User: The target is a DUF6879 domain-containing protein from Micromonosporaceae.

Target sequence: MQMGELQRRLSTAARSVFRLETLTAYNAAGEVDLLRDFHAGRPLPPRTPETDPWLRMVADSVQAGTRWSRVHVLHRPLSDYLRFELLGYHGNVAAGEDVRIADRATAPEALGALRQDFWLLDDEFGVIIEYDGEGRRLAMEPTRDVGSLIEQRDLAMTHSIPLRDYLPTVQDELRRSW

Starting minibinder: MELEEFREKATKDERLNFNFALGEKLWEIYLANPGLSKEEQERKWQEAIQEVMEEMEKRKKEKEQ

Predicted structure:
């Protein structure tokens, strides 16, 4: 499956879009310049639906009545990438996405089973995402066999808390060298 | 202090920590204050940049004493 087809399906989902994220770092081509600027101490511009086509798509979809949610299953200590990613989520929340964190330490056995990244659309269509050992996307595999994805989504959601509630619990870690 | 002067004098760790501290201000601006106009958001963002630079310089001077 190609990225353009994924974006078309995401933008036209009628009821719900869910993303599970399970990696400690992603190596997305669109983030290379931003990560370089972040490490150089350049202030990150605010991400908004006016400035980010992805966030515009999310905001338009939410305004049309589609529920968007995401769980990032992570462990501590937070990698530098996760510290960066948690900052960037302000844009997703502002676009209307329910961004949540599932800290693996809170339920190690249950959350230990969650090792697969995917999109789940309308509880009817899934896209399983494969990554290499460096966090580069290798493949996107469409499926209509979504029973396992629904179970994984429900498990992740049960053990997650909203990003707004998670951030205060890691504030010292976000500034750990300061 | 000018942002570019701060960045030129900052270590690699100070540059990274600057952006993490600024990120907390972004959360306050965009998550806790959804009713702000775009102009008010920009003003608060520029104020946050200055506040973080000043706080980091203050802490640096305290450690040197």
């Amino acid at each position: 499956m190609q990225m353009g087809e994924l974006q078309r399906r995401l933008s036209t989902a009628a009821r719900s879009v869910f993303r599970l994220e399970t990696l400690t770092a992603y190596n997305a081509a669109g983030e290379v310049d931003l990560l370089r600027d972040f490490h150089a101490g350049r202030p990150l511009p605010p991400r908004t639906p006016e400035t980010d086509p992805w966030l515009r798509m999310v905001a338009d979809s939410v305004q049309a009545g589609t529920r968007w949610s995401r769980v990032h299953v992570l462990h501590r200590p937070l990698s530098d990438y996760l510290r960066f990613e948690l900052l960037g989520y302000h844009g997703n929340v502002a676009a209307g996405e329910d961004v949540r964190i599932a800290d693996r330490a809170t339920a190690p056995e249950a959350l230990g089973a969650l090792r697969q990244d995917f999109w789940l659309l309308d509880d009817e269509f899934g896209v399983i995402i494969e990554y290499d050992g460096e966090g580069r996307r290798l493949a996107m595999e469409p499926t209509r066999d979504v029973g396992s994805l629904i179970e994984q989504r429900d498990l992740a959601m049960t053990h997650s808390i909203p990003l707004r509630d998670y951030l205060p619990t890691v504030q010292d870690e976000l500034r750990r060298s300061w | 202090m000018e942002l570019e002067e701060f960045r030129e004098k900052a270590t690699k760790d100070e540059r990274l920590n600057f952006n993490f501290a600024l990120g907390e201000k972004l959360w306050e601006i965009y998550l806790a204050n959804p009713g702000l106009s775009k102009e008010e958001q920009e003003r608060k963002w520029q104020e946050a940049i200055q506040e973080v630079m000043e706080e980091m310089e203050k802490r640096k001077k305290e450690k040197e004493q």

Reply: All structures and binding effects here are predictions from modelled interfaces, not measurements.

User: Binder N19 hydrogen-bonds to the backbone of target F38 and R42 and rests against F38. Is N19E likely to hurt the interaction?

Reply: Yes, it is predicted to hurt, so the starting design remains the template, the best so far. The variant finds no reliable placement. Glutamate cannot donate hydrogen bonds as asparagine does, which may leave the target's backbone unsatisfied.

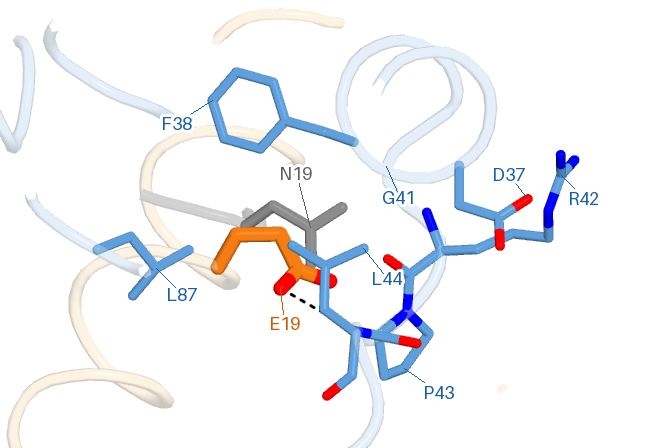
N19E near target F38, R42 and L44, with the old side chain gray, the new one orange and target residues blue. Dashes in these pictures mark polar contacts in a single prediction; the text goes by what most predictions agree on, which may be fewer bonds.

User: Binder F18 lies against target G41 and P43. Does F18L gain affinity?

Reply: No, predicted affinity is about the same, and F18 stays. Leucine makes no consistent target contact, though a new hydrogen bond from binder R7 to the target's G41 backbone may compensate.

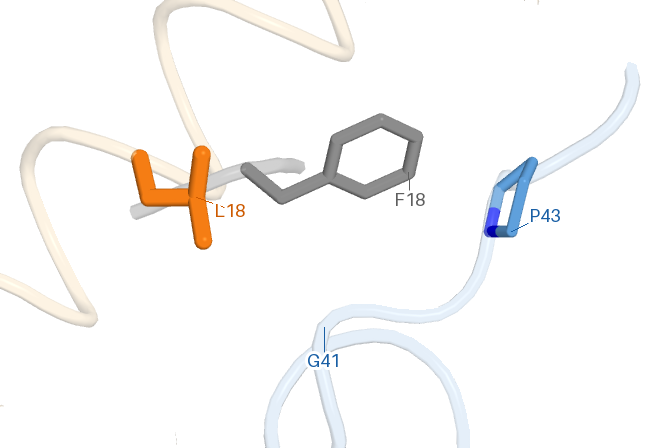
F18L beside target G41 and P43.

User: Binder F20 touches target F38, R83, L87 and L174, while binder W27 meets target H90 and L167. Does F20Y+W27Y outperform the template?

Reply: Yes, it is predicted to, and it becomes the template. Y20 keeps the same partners, while Y27 retains only H90. Hydrogen bonds appear elsewhere, to target G41, E50 and W178. They may contribute, but neither edit can be credited alone.

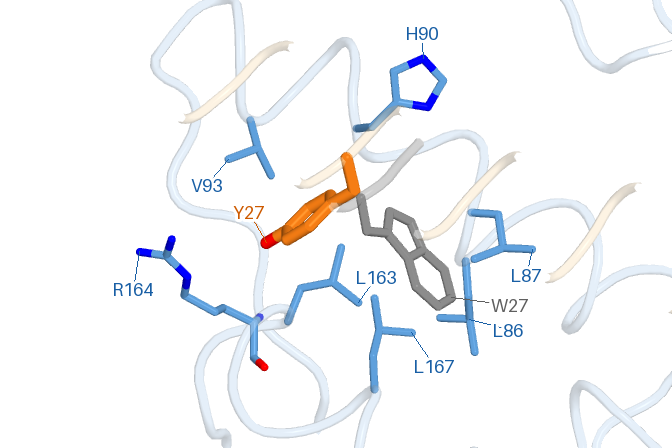
W27Y among target H90, V93 and L167.

User: Binder G23 grazes target L44 and L87, and binder Q41 hydrogen-bonds to target T48 and E50. What would you expect from G23L+Q41H?

Reply: Weaker predicted binding, so both edits are dropped. L23 reaches target F38 and L87, while H41 touches T48 without either hydrogen bond. Crowding at position 23 or the lost bonds could be responsible.

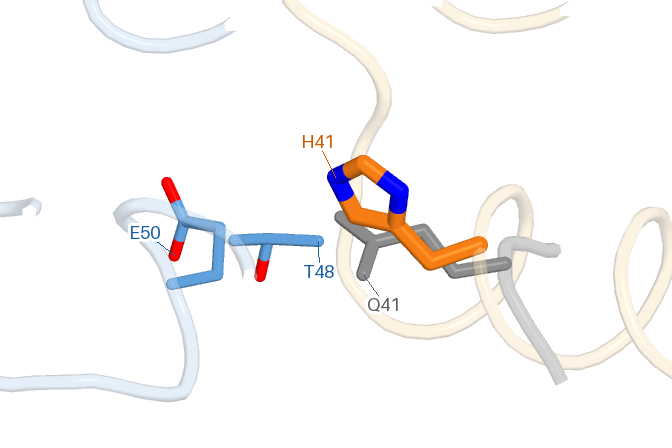
Q41H beside target T48 and E50.

User: Binder A21 touches target W178. Is A21E likely to hurt?

Reply: No, it is predicted to help and joins the template. E21 keeps W178 and takes over the salt bridge to target R175 from binder E24, which now hydrogen-bonds to target H90. Giving each acid its own partner plausibly explains the gain.

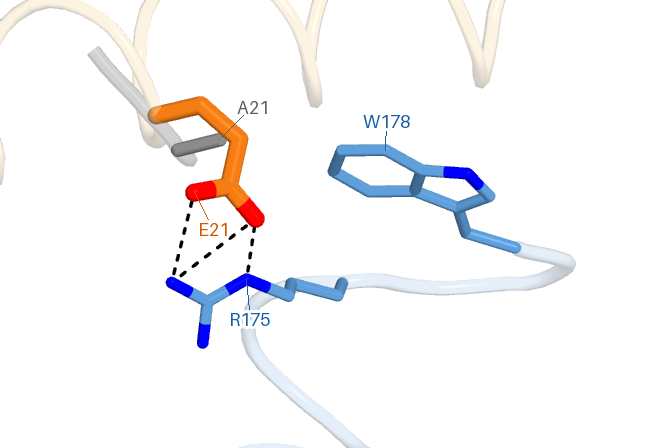
A21E with target R175 and W178.

User: Binder Y20 now nestles against target L87, L174 and R175. Does Y20K raise affinity?

Reply: No, predicted affinity falls sharply, and Y20 stays. No dependable binding arrangement emerges. Lysine probably suits this site poorly because it puts a positive charge beside two leucines and an arginine.

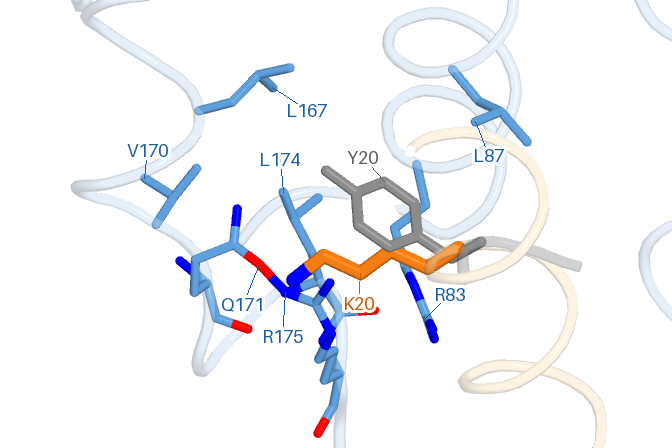
Y20K, laid onto the template's pose, near target L87, L174 and R175.

User: Binder F18 covers target G41 and P43, and binder L31 touches target A94. Does F18M+L31E beat the template?

Reply: No, it is predicted to do far worse and is set aside. Its placement is too uncertain to read contacts from, and this step cannot separate losing the ring from adding the charge.

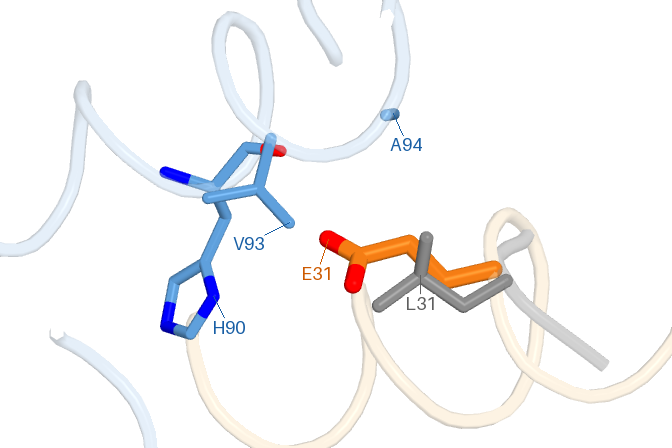
L31E near target H90, V93 and A94.

User: Binder Y27 contacts target H90 and V93, and binder R59 lies against target W178. What should Y27F+R59K do to binding?

Reply: Little change is predicted, so the template stands. F27 keeps both partners and adds target R164, and K59 still meets W178. Both conservative swaps seem to preserve the packing.

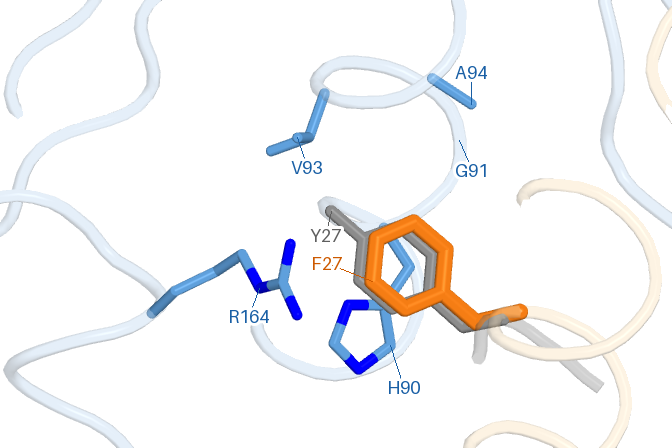
Y27F with target H90, V93 and R164.

User: Is F18M alone likely to hurt, given that ring's contact with target G41 and P43?

Reply: Yes, the predicted loss is large, and F18 stays. Methionine has no lasting target contact, and this edit could account for the result of F18M+L31E. Leucine lost the same contacts at no clear cost, however, so contacts alone don't explain it. Methionine's greater flexibility may matter.

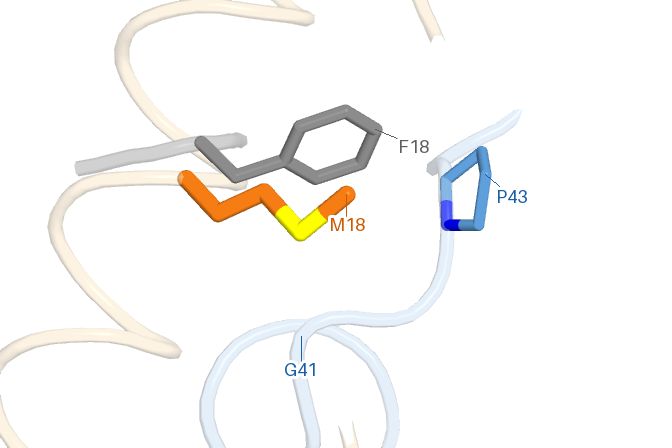
F18M beside target G41 and P43.

User: Binder R7 hydrogen-bonds to the target's A40 backbone and touches its G41 and like-charged R42. Binder L31 meets target A94. Does R7L+L31E improve affinity?

Reply: No, computed affinity is essentially unchanged, and neither edit is kept. L7 still touches G41 and R42, while E31 has no regular partner. Relief of charge repulsion may offset the lost hydrogen bond.

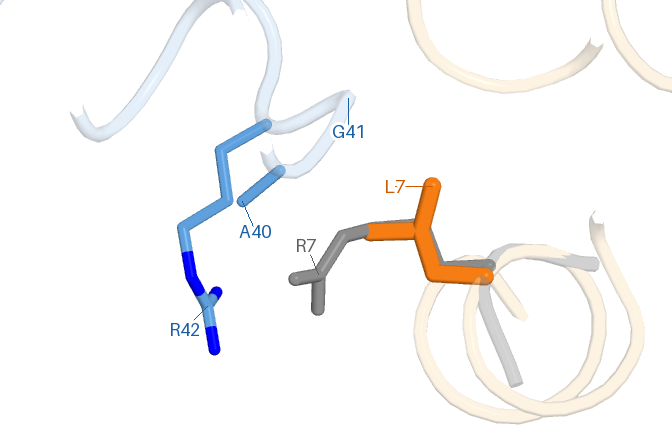
R7L near target A40, G41 and R42.

User: Binder Y27 sits against target H90 and V93. Does Y27R outperform the template?

Reply: No, the two are predicted to be on par, so Y27 remains. Arginine keeps the H90 contact, as has every residue at this position, which may explain the tolerance.

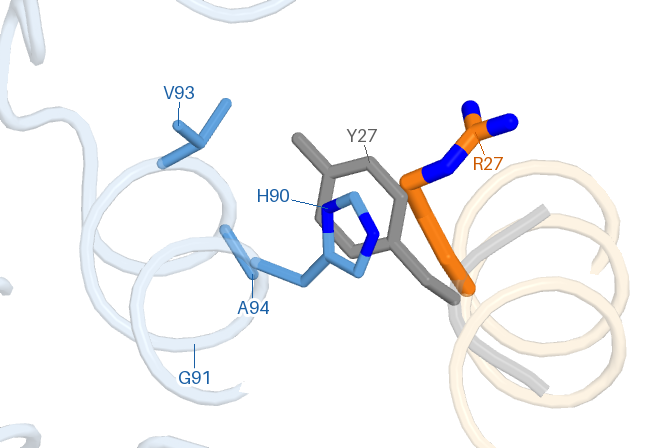
Y27R near target H90 and V93.

User: Binder D13 only brushes target R176 and S177. What would you expect of D13V?

Reply: It is expected to weaken binding and is not kept. Valine does contact R176, but it removes a negative charge near that arginine, possibly costing a longer-range attraction. Binder Q41 also loses its hydrogen bond to target E50.

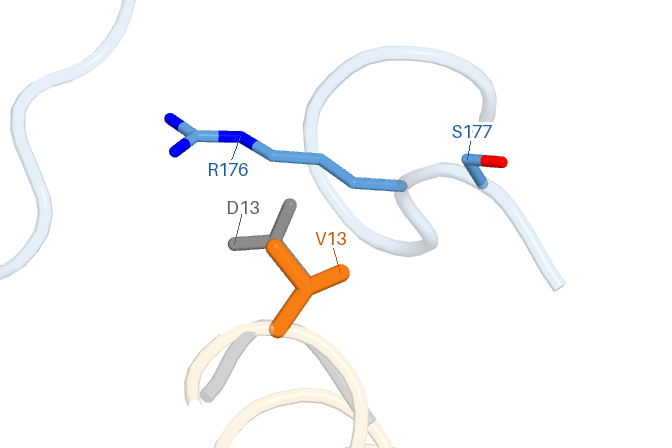
D13V beside target R176 and S177.

User: Binder R7 still bonds to target A40 and leans on target G41 and R42. Would R7M hurt?

Reply: Yes, binding is predicted to suffer, so R7 stays. Methionine retains only G41. Leucine also gave up the hydrogen bond but kept R42, so poorer packing may be the difference, although L31E accompanied that edit.

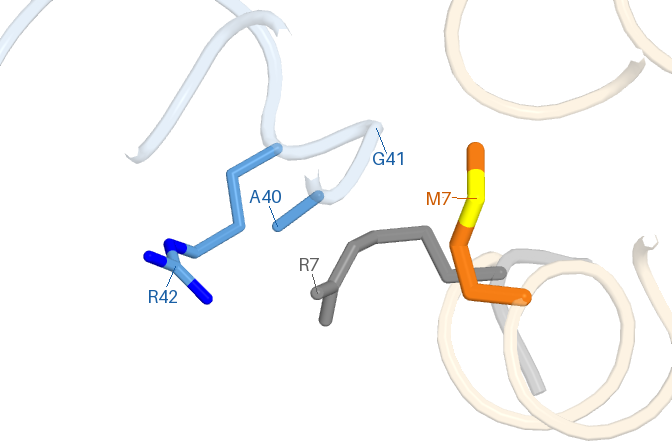
R7M near target A40, G41 and R42.

User: Binder L31 touches target A94. Is L31A a gain in affinity?

Reply: No, modelled affinity holds level, and the template is unchanged. Alanine loses the A94 contact, which apparently contributes little.

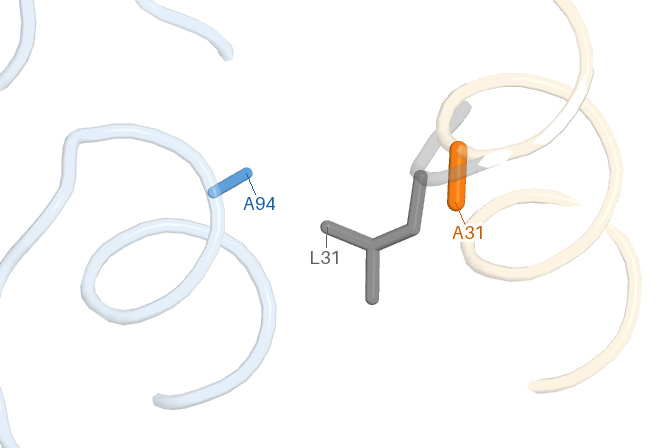
L31A and target A94.

User: Binder R15 lies along target A40 and G41. Does R15S do better than the template?

Reply: No, it is predicted to be far worse and is discarded. Serine hydrogen-bonds to the G41 backbone, but the binder shifts, and its R7 and N17 lose hydrogen bonds to target A40 and R83, respectively. The long arginine may help seat the binder.

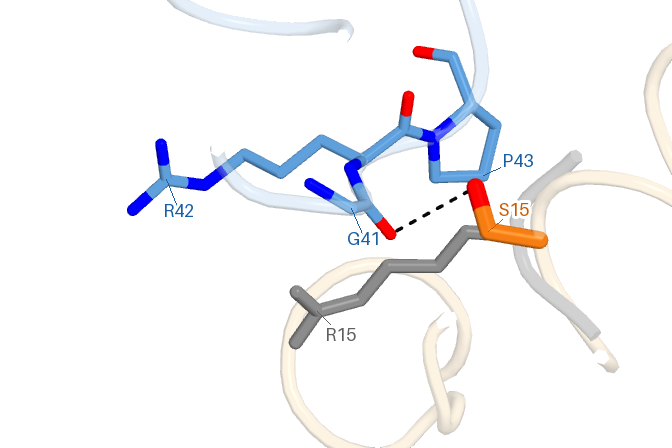
R15S near target G41, R42 and P43, with the template laid onto the variant's pose.

User: Binder Y20 contacts target L87, L174 and R175, and binder K38 touches target T51. What should Y20F+K38E do?

Reply: It is predicted to strengthen binding and becomes the template. F20 keeps all three partners, while E38 makes no persistent contact. The greasy site may prefer a ring without a hydroxyl, or the charge reversal may suit an arginine-rich surface. The contacts don't settle which edit matters.

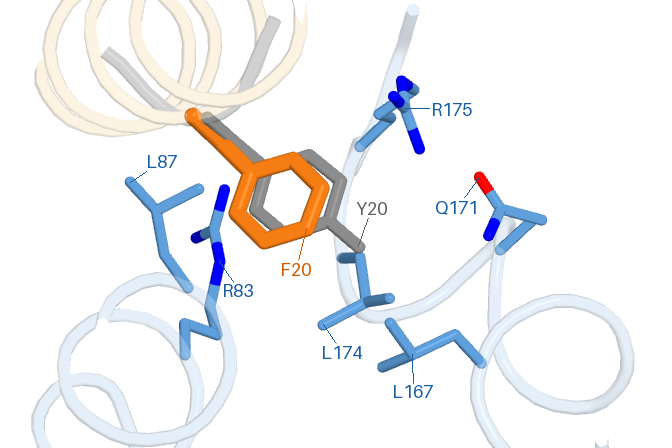
Y20F among target L87, L174 and R175.

User: Binder N19 now hydrogen-bonds to the backbone of target D37, F38, R42 and L44, and binder F20 meets target L87, L174 and R175. Is N19Q+F20L likely to hurt?

Reply: Yes, predicted binding weakens, and neither edit is kept. Q19 loses L44 while keeping the other three bonds, and L20 no longer reaches L87. The longer amide, the smaller hydrophobe or both may fit less well.

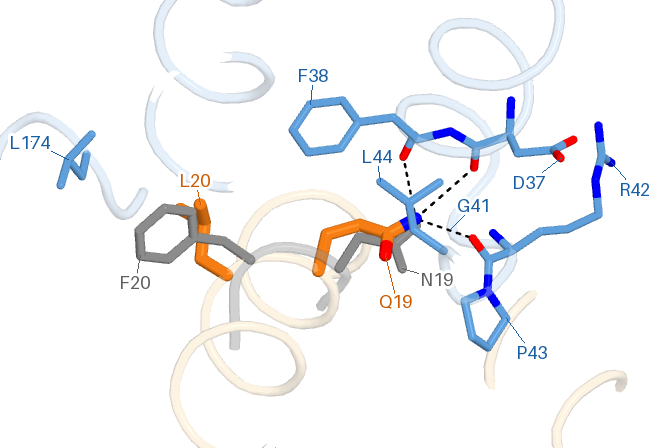
N19Q+F20L with target D37, F38, R42, L44 and L174.

User: Which design is best overall?

Reply: The template left by Y20F+K38E, which is predicted to bind far better than the start. With position 20 back to phenylalanine, its net edits are A21E+W27Y+K38E.

Final sequence: MELEEFREKATKDERLNFNFELGEKLYEIYLANPGLSEEEQERKWQEAIQEVMEEMEKRKKEKEQ

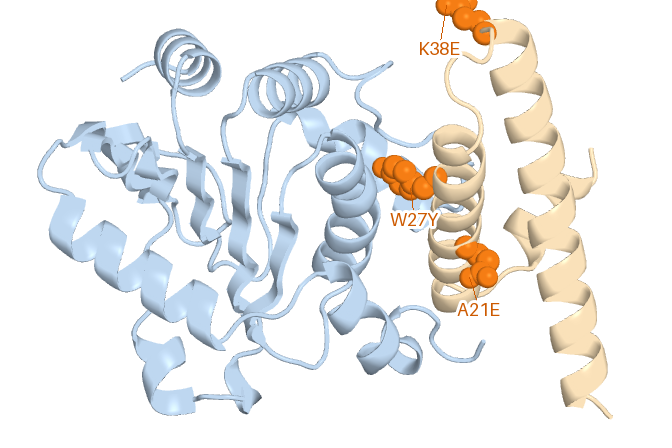
The final complex, with the target pale blue, the binder pale orange and side chains that differ from the start as orange spheres.

User: What does this target want from a binder?

Reply: The predictions favor a close fit along the target's stretch from D37 to L44. On the binder, that means a short amide at N19 to bond with the backbone, long arginines at R7 and R15, and F18 over target G41 and P43, though leucine is tolerated there. They also favor an aromatic ring at binder position 20 against target L87 and L174, glutamate at 21 to pair with target R175, and aspartate at 13 near target R176.

Binder position 27 accepts several large side chains that reach target H90, and position 31 appears permissive. E38 is supported only together with Y20F.

The predictions argue against an acid at binder position 19, lysine at 20, methionine at 7 or 18, serine at 15 and valine at 13. G23L+Q41H and N19Q+F20L are disfavored as pairs, with each edit's share unresolved.